# Side-chain swaps in a minibinder against an EF-hand domain-containing protein

The target, from an EF-hand domain-containing protein of the Terrabacteria group: MQIILEVPEILGEKLQQLGDRLPEALDRALRELAPAETISYQDDRQIVELLASQPSPEEILAIRPTPALQARMSQLLDRNKSGTLSAKEEVELDRYLLLEHWVRLAKAHAYKRLQTEA

The starting minibinder, 91 residues long: SREQRYLKRRIKEVLRELRELARDMGGAFRRAADAVEDVVEKKPLSVRQLRVGLDQLEQDLEAAKSLGPERREEFLALVGEAFERFVEVYQ

Predicted structure:
Amino acid sequence: MQIILEVPEILGEKLQQLGDRLPEALDRALRELAPAETISYQDDRQIVELLASQPSPEEILAIRPTPALQARMSQLLDRNKSGTLSAKEEVELDRYLLLEHWVRLAKAHAYKRLQTEA
Amino acid sequence: SREQRYLKRRIKEVLRELRELARDMGGAFRRAADAVEDVVEKKPLSVRQLRVGLDQLEQDLEAAKSLGPERREEFLALVGEAFERFVEVYQ
Repeated sequence: MQIILEVPEILGEKLQQLGDRLPEALDRALRELAPAETISYQDDRQIVELLASQPSPEEILAIRPTPALQARMSQLLDRNKSGTLSAKEEVELDRYLLLEHWVRLAKAHAYKRLQTEA
Repeated sequence: SREQRYLKRRIKEVLRELRELARDMGGAFRRAADAVEDVVEKKPLSVRQLRVGLDQLEQDLEAAKSLGPERREEFLALVGEAFERFVEVYQ
């Protein structure tokens, strides 16, 4: 099967540098993108659902906030810096920081499992 | 208060242990930990905020100690990112 894409010149040069390794690189990238897309969280409910699904250590390490959550956290941090953060927004920001802590500890356990798995 | 001073002292002790574990990682973690310590010293954090922070730091320290060198560095990089975010919130 042949696929034809228009890409930025810089990306095209990088793809050409891969040569015969391009199929392998694409396969790896597609695997990484798929797990990342299915392992994103927007809120605490989604984190609970992800962790309750009994993910592999590798899946846990791929857990990350959605782009929308990252943007919201950045907005809250900017408002905090400028002194315009409301009381409700303080609670929201504190919640996101707590979620990061939980995810960090889950990743610590995933690292530990990887060390003991032969 | 006396409790606040105690909690700040404990936080500095845990940060020192974390910096020791991160000794071979270069300067980024140390700078992040130093910035956290500066915030803890200079900002009017409540007893509740200090307790939550200390509990989280102790959990991070325990987790880091349970890991071998390679995975410890990966985990401590995540801790360093959390430190930078903490500083952004409270400075």

The site was a helical surface running from target M73 to Q115. At one end, binder L67, R71, E74 and F75 gathered around target Y111. In the middle, binder D60 formed a salt bridge with target R104, while binder Q56 and Q59 met target H101. At the other end, binder R85 paired with target E100.

All structures and binding outcomes here were predictions, with no affinity measurements behind them. Each candidate was made from, and compared with, the best design so far, called the reference. Every swap was in the binder.

## 1. E74R

E74R was predicted to destabilize the complex greatly. Binder E74, on helix 4, had rested against target Y111. With its charge reversed, the binder could not be placed reliably, so no new contacts were available to explain the loss. The starting design remained the reference.

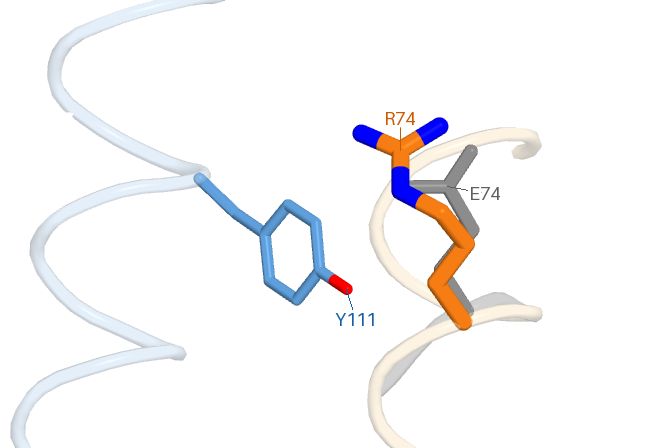
E74R overlaid on the reference pose beside target Y111, with the old side chain gray, the new one orange and the target's residues blue. Throughout, dashed lines are the polar contacts of just the one model drawn; some don't hold up in repeat predictions, and the text doesn't count them.

## 2. D60R and G80E

Together, D60R and G80E strongly destabilized the predicted complex. Binder D60, on helix 3, had paired with target R104, whereas binder G80 had no lasting contact. No dependable pose emerged. Repulsion between the arginines was a plausible cause, but the swaps were not tested separately.

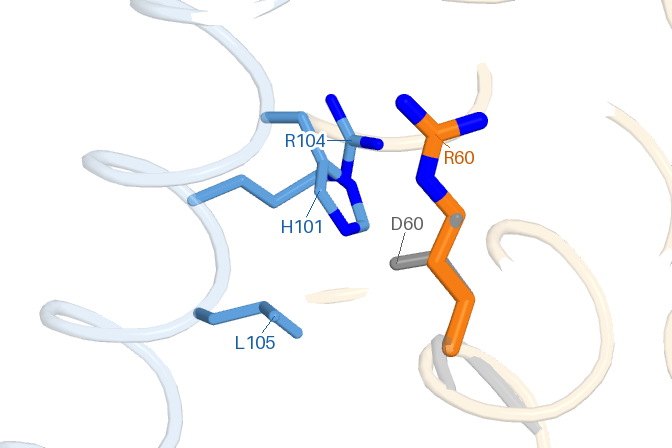
D60R on the reference pose, near target H101, R104 and L105.

## 3. E74W

A large destabilization was predicted for E74W. Tryptophan might in principle have stacked on target Y111, the glutamate's former neighbor, but the binding arrangement became uncertain. A nearby aromatic ring was apparently not enough to make a bulky side chain fit.

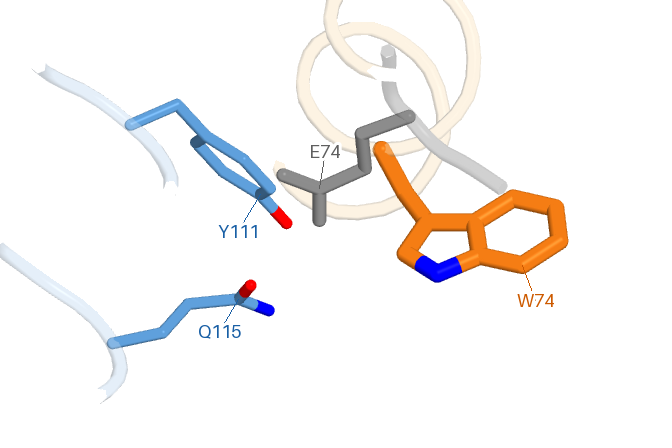
E74W with target Y111 and Q115.

## 4. F75I

The F75I swap was predicted to destabilize the complex severely. Binder F75, on helix 4, had lain against target R104, A108 and Y111, and the candidate had no trustworthy pose. Alanine leaves room for a large partner, and the shorter, branched isoleucine probably could not fill that space as the ring had.

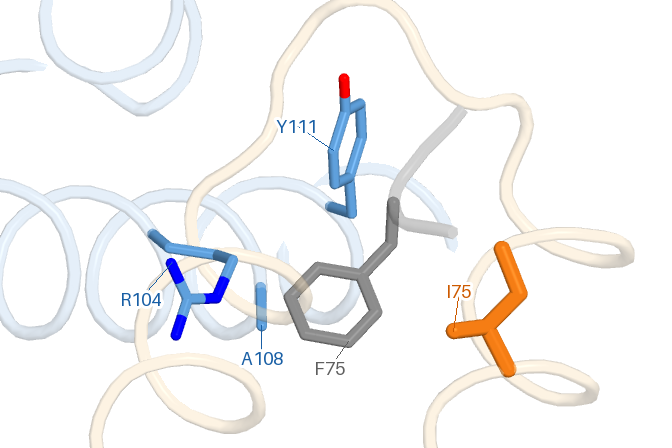
F75I superimposed on the reference pose, with target R104, A108 and Y111.

## 5. R71L

With R71L, the modelled complex was greatly destabilized. Binder R71, on helix 4, had stretched across target Y111, L114 and Q115. Leucine's contacts could not be established, but it may have lacked the reach and flat end that arginine offered this surface.

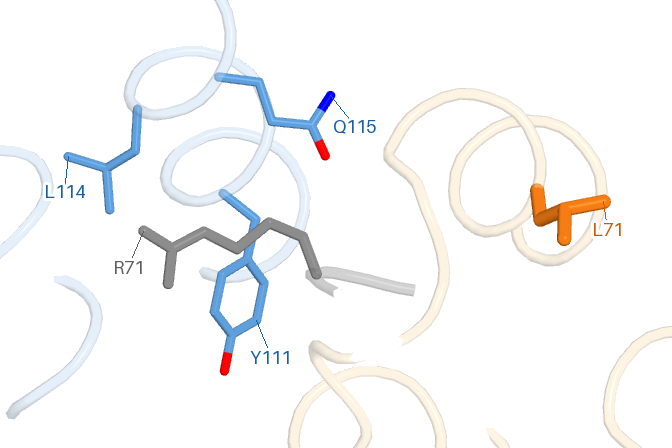
R71L on the reference pose, facing target Y111, L114 and Q115.

## 6. L67I and E88D

Combining L67I with E88D was predicted to destabilize the complex sharply. Binder L67, in a loop, had touched target Y111 and K112. Binder E88, on helix 4, had met target L77 and made a backbone hydrogen bond to target N80. Moving a branch and shortening an acid are conservative changes, yet they left the pose unresolved. Either or both could have been responsible.

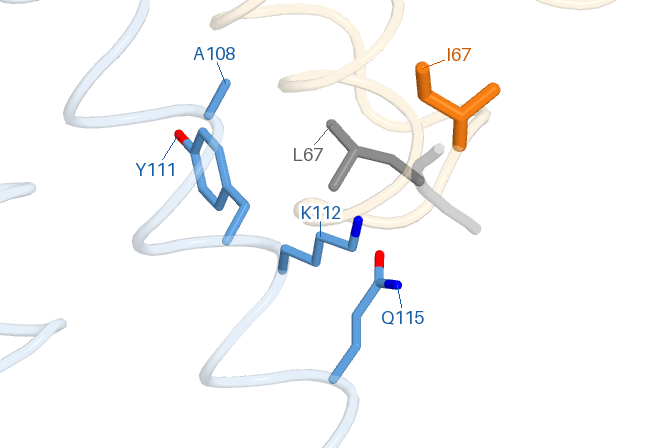
L67I overlaid on the reference pose, among target A108, Y111, K112 and Q115.

## 7. R85A

R85A brought a large predicted destabilization. Binder R85, on helix 4, had lain along target M73, L77 and L97 while forming a salt bridge with target E100. Alanine could supply neither the long packing surface nor the charge, which probably explained why no reliable binding mode was found.

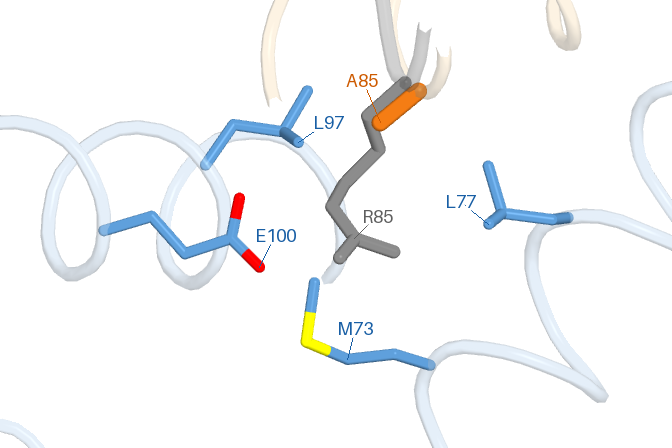
R85A on the reference pose, with target M73, L77, L97 and E100.

## 8. D60E

The candidate carrying D60E was predicted to destabilize the complex greatly. Glutamate kept the charge that binder D60 had used to pair with target R104, but the binder's placement became doubtful. Since the swap added only a methylene group, side-chain length appeared to matter here.

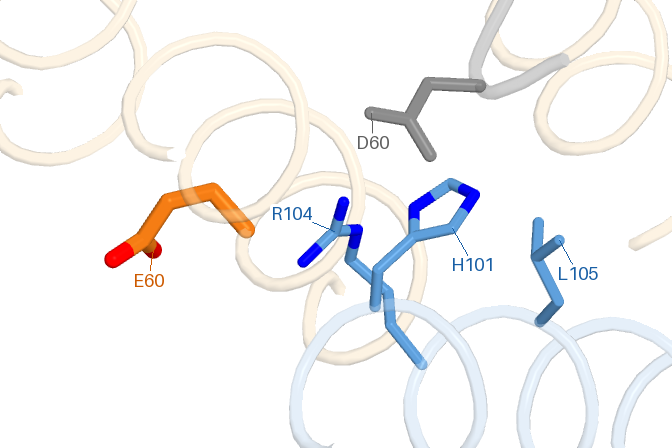
D60E set into the reference pose, beside target H101, R104 and L105.

## 9. A63K and R71S

Severe destabilization was computed for A63K with R71S. Binder A63, on helix 3, had only grazed target A108, while binder R71 had covered target Y111, L114 and Q115. Lysine might have crowded the interface, and serine might have left a gap. Without a credible pose or separate swaps, these explanations could not be distinguished.

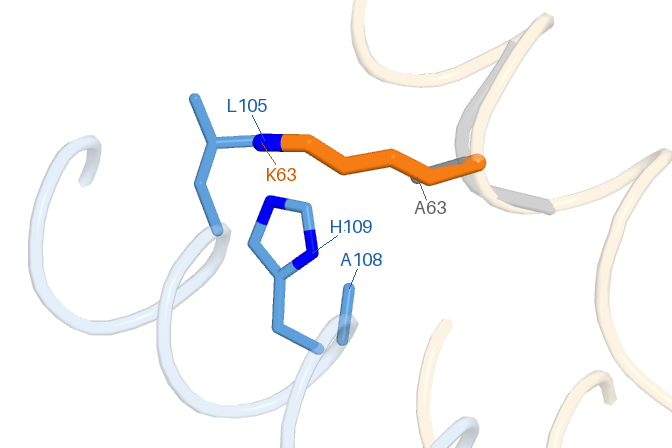
A63K on the reference pose, near target L105, A108 and H109.

## 10. F75L

F75L was predicted to destabilize the complex heavily. The ring's packing against target R104, A108 and Y111 gave way to no well-defined arrangement. Both leucine and isoleucine had now fared poorly, suggesting that this position needed phenylalanine's size or flatness as well as its hydrophobicity.

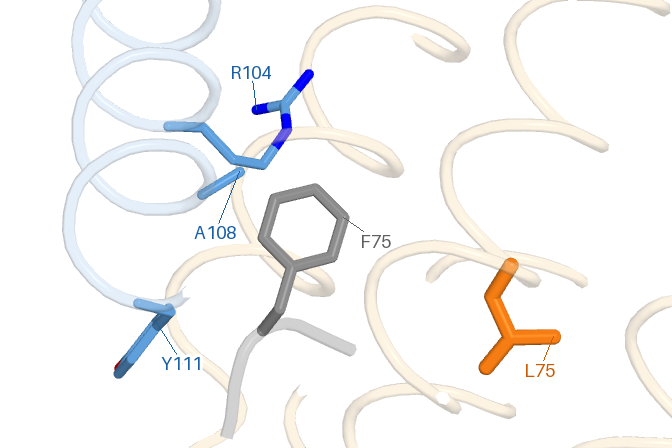
F75L overlaid on the reference pose, with target R104, A108 and Y111.

## 11. R71I and A82E

The pair R71I and A82E destabilized the modelled complex. Binder I71 still met target Y111 and Q115 but lost target L114. Farther along helix 4, binder A82 had just brushed target R104, and its replacement, E82, packed against that arginine and formed a salt bridge. The new ion pair may have offset some lost packing, although neither effect was isolated. The starting design was still the reference.

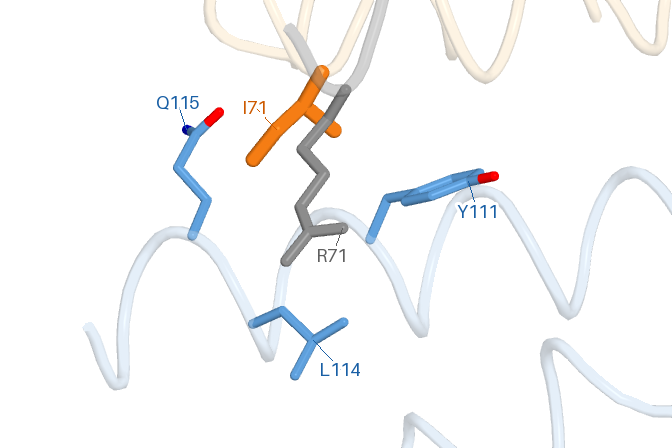
R71I with target Y111, L114 and Q115.

## 12. R71Y

R71Y was predicted to stabilize the complex. Tyrosine preserved arginine's contacts with target Y111, L114 and Q115, and elsewhere binder Y90 gained a hydrogen bond to target D94. A long, flat, less flexible side chain plausibly suited this largely nonpolar patch, covering it better than the shorter replacements could. This candidate became the reference.

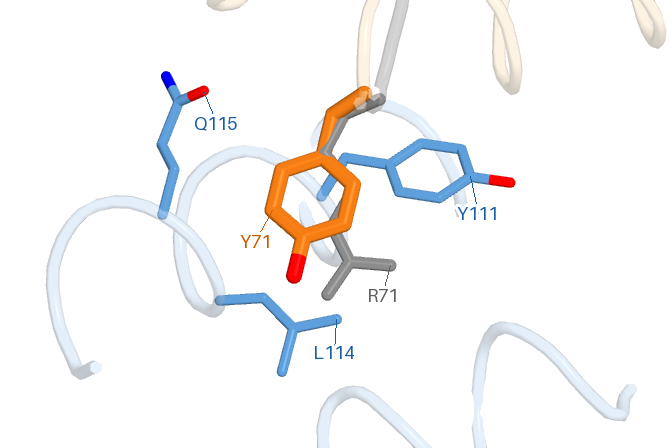
R71Y against target Y111, L114 and Q115.

## 13. D60N and E74R

Adding D60N and E74R stabilized the predicted complex. Binder N60 replaced the salt bridge to target R104 with a hydrogen bond, keeping aspartate's length without its charge. Binder R74 still leaned on target Y111 but lacked the hydrogen bond that glutamate had made in the reference. Binder V89 also lost its packing against target L93, and binder Y90 its bond to target D94.

These contacts did not explain the gain. E74R alone had been very unfavorable in the starting design, so its effect apparently depended on binder Y71, N60 or both. Both swaps were carried into the new reference.

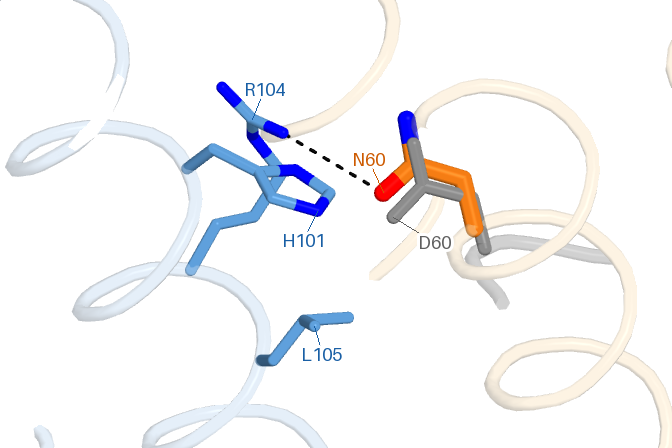
D60N with target H101, R104 and L105.

## 14. E62A and G80Q

E62A with G80Q left the predicted stability essentially unchanged. Neither binder position engaged the target consistently before or after, which fitted the neutral result. Binder V89 regained contact with target L93 without evident benefit, and the swaps were not kept.

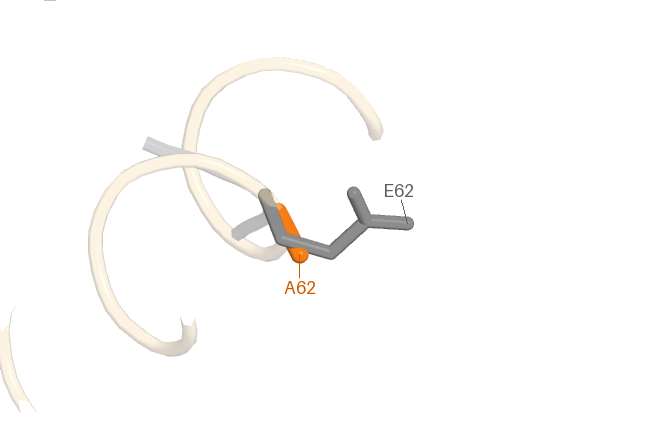
E62A, with no target residue close enough to be drawn.

## 15. Y71V

For Y71V, the prediction was a greatly destabilized complex. Binder Y71 had spanned target Y111, L114 and Q115, whereas the valine candidate could not be positioned with confidence. As with leucine, a short, branched side chain probably covered too little of the patch. Tyrosine stayed.

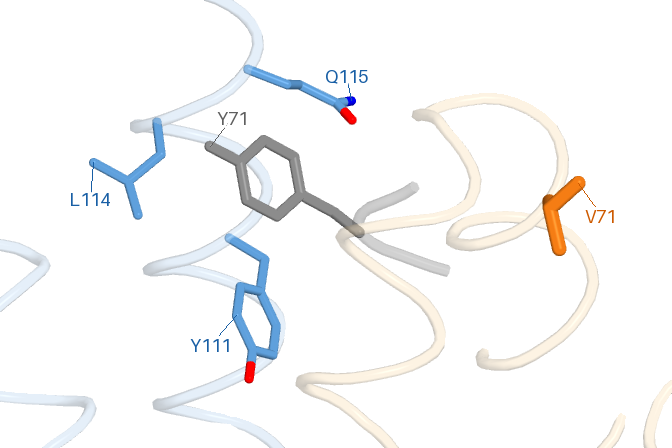
Y71V on the reference pose, facing target Y111, L114 and Q115.

## 16. K43Q and R74E

K43Q and R74E together were predicted to destabilize the complex. Binder position 43, in a loop, made no persistent target contact with either side chain. Binder E74 kept the packing against target Y111 and recovered its hydrogen bond, so the contacts did not account for the decline. The result suggested that arginine suited position 74 in this background, although K43Q could have contributed. Neither swap was retained.

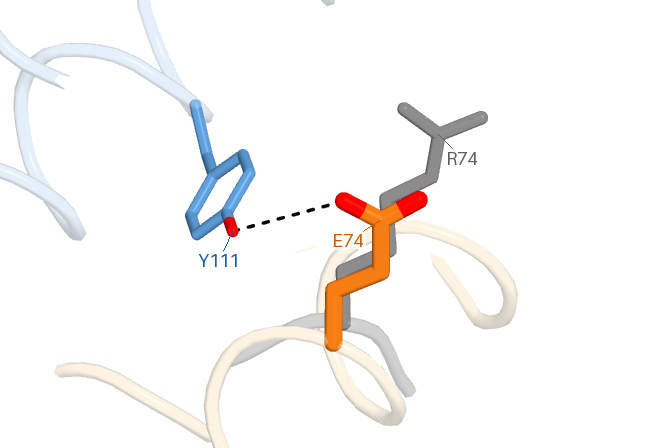
R74E beside target Y111.

## The final design and what the target favored

The best design was candidate 13, carrying D60N, R71Y and E74R: SREQRYLKRRIKEVLRELRELARDMGGAFRRAADAVEDVVEKKPLSVRQLRVGLDQLEQNLEAAKSLGPEYRERFLALVGEAFERFVEVYQ

Relative to the start, these swaps together were predicted to stabilize the complex greatly, and the interface was modelled with confidence.

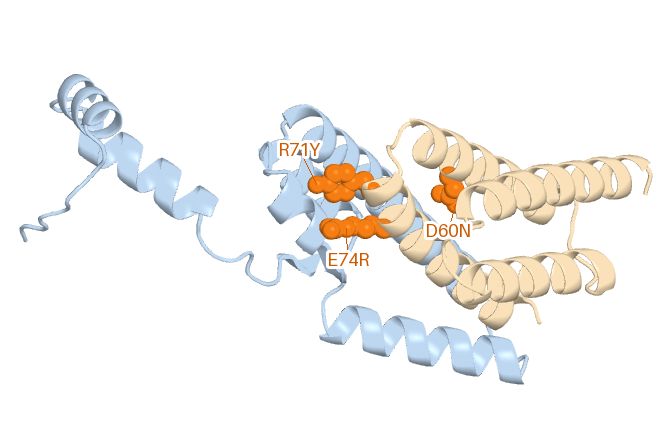
The whole final complex, with the target pale blue, the binder pale orange and the side chains changed by D60N, R71Y and E74R as orange spheres.

Around target Y111, the predictions favored broad aromatic side chains: binder Y71 reaching target L114 and Q115, and binder F75 covering target R104 and A108. Smaller aliphatic replacements were unfavorable at both positions. Binder L67 and R74 completed this cluster, although arginine at 74 was favored only alongside N60 and Y71, and tryptophan there fared badly in the starting design.

Opposite target R104, the predictions favored a short polar side chain at binder position 60. A negative charge was not essential, but candidates with longer residues were strongly disfavored. Nearby, binder Q56 and Q59 contacted target H101, and binder L78 contacted target R104 and K107, though these positions were never varied.

At the far end, the predictions favored keeping binder R85, whose long, positive side chain packed against target L77 and L97 and paired with target E100. The changes to avoid were truncating that arginine, lengthening binder position 60, and shrinking the rings at binder positions 71 and 75.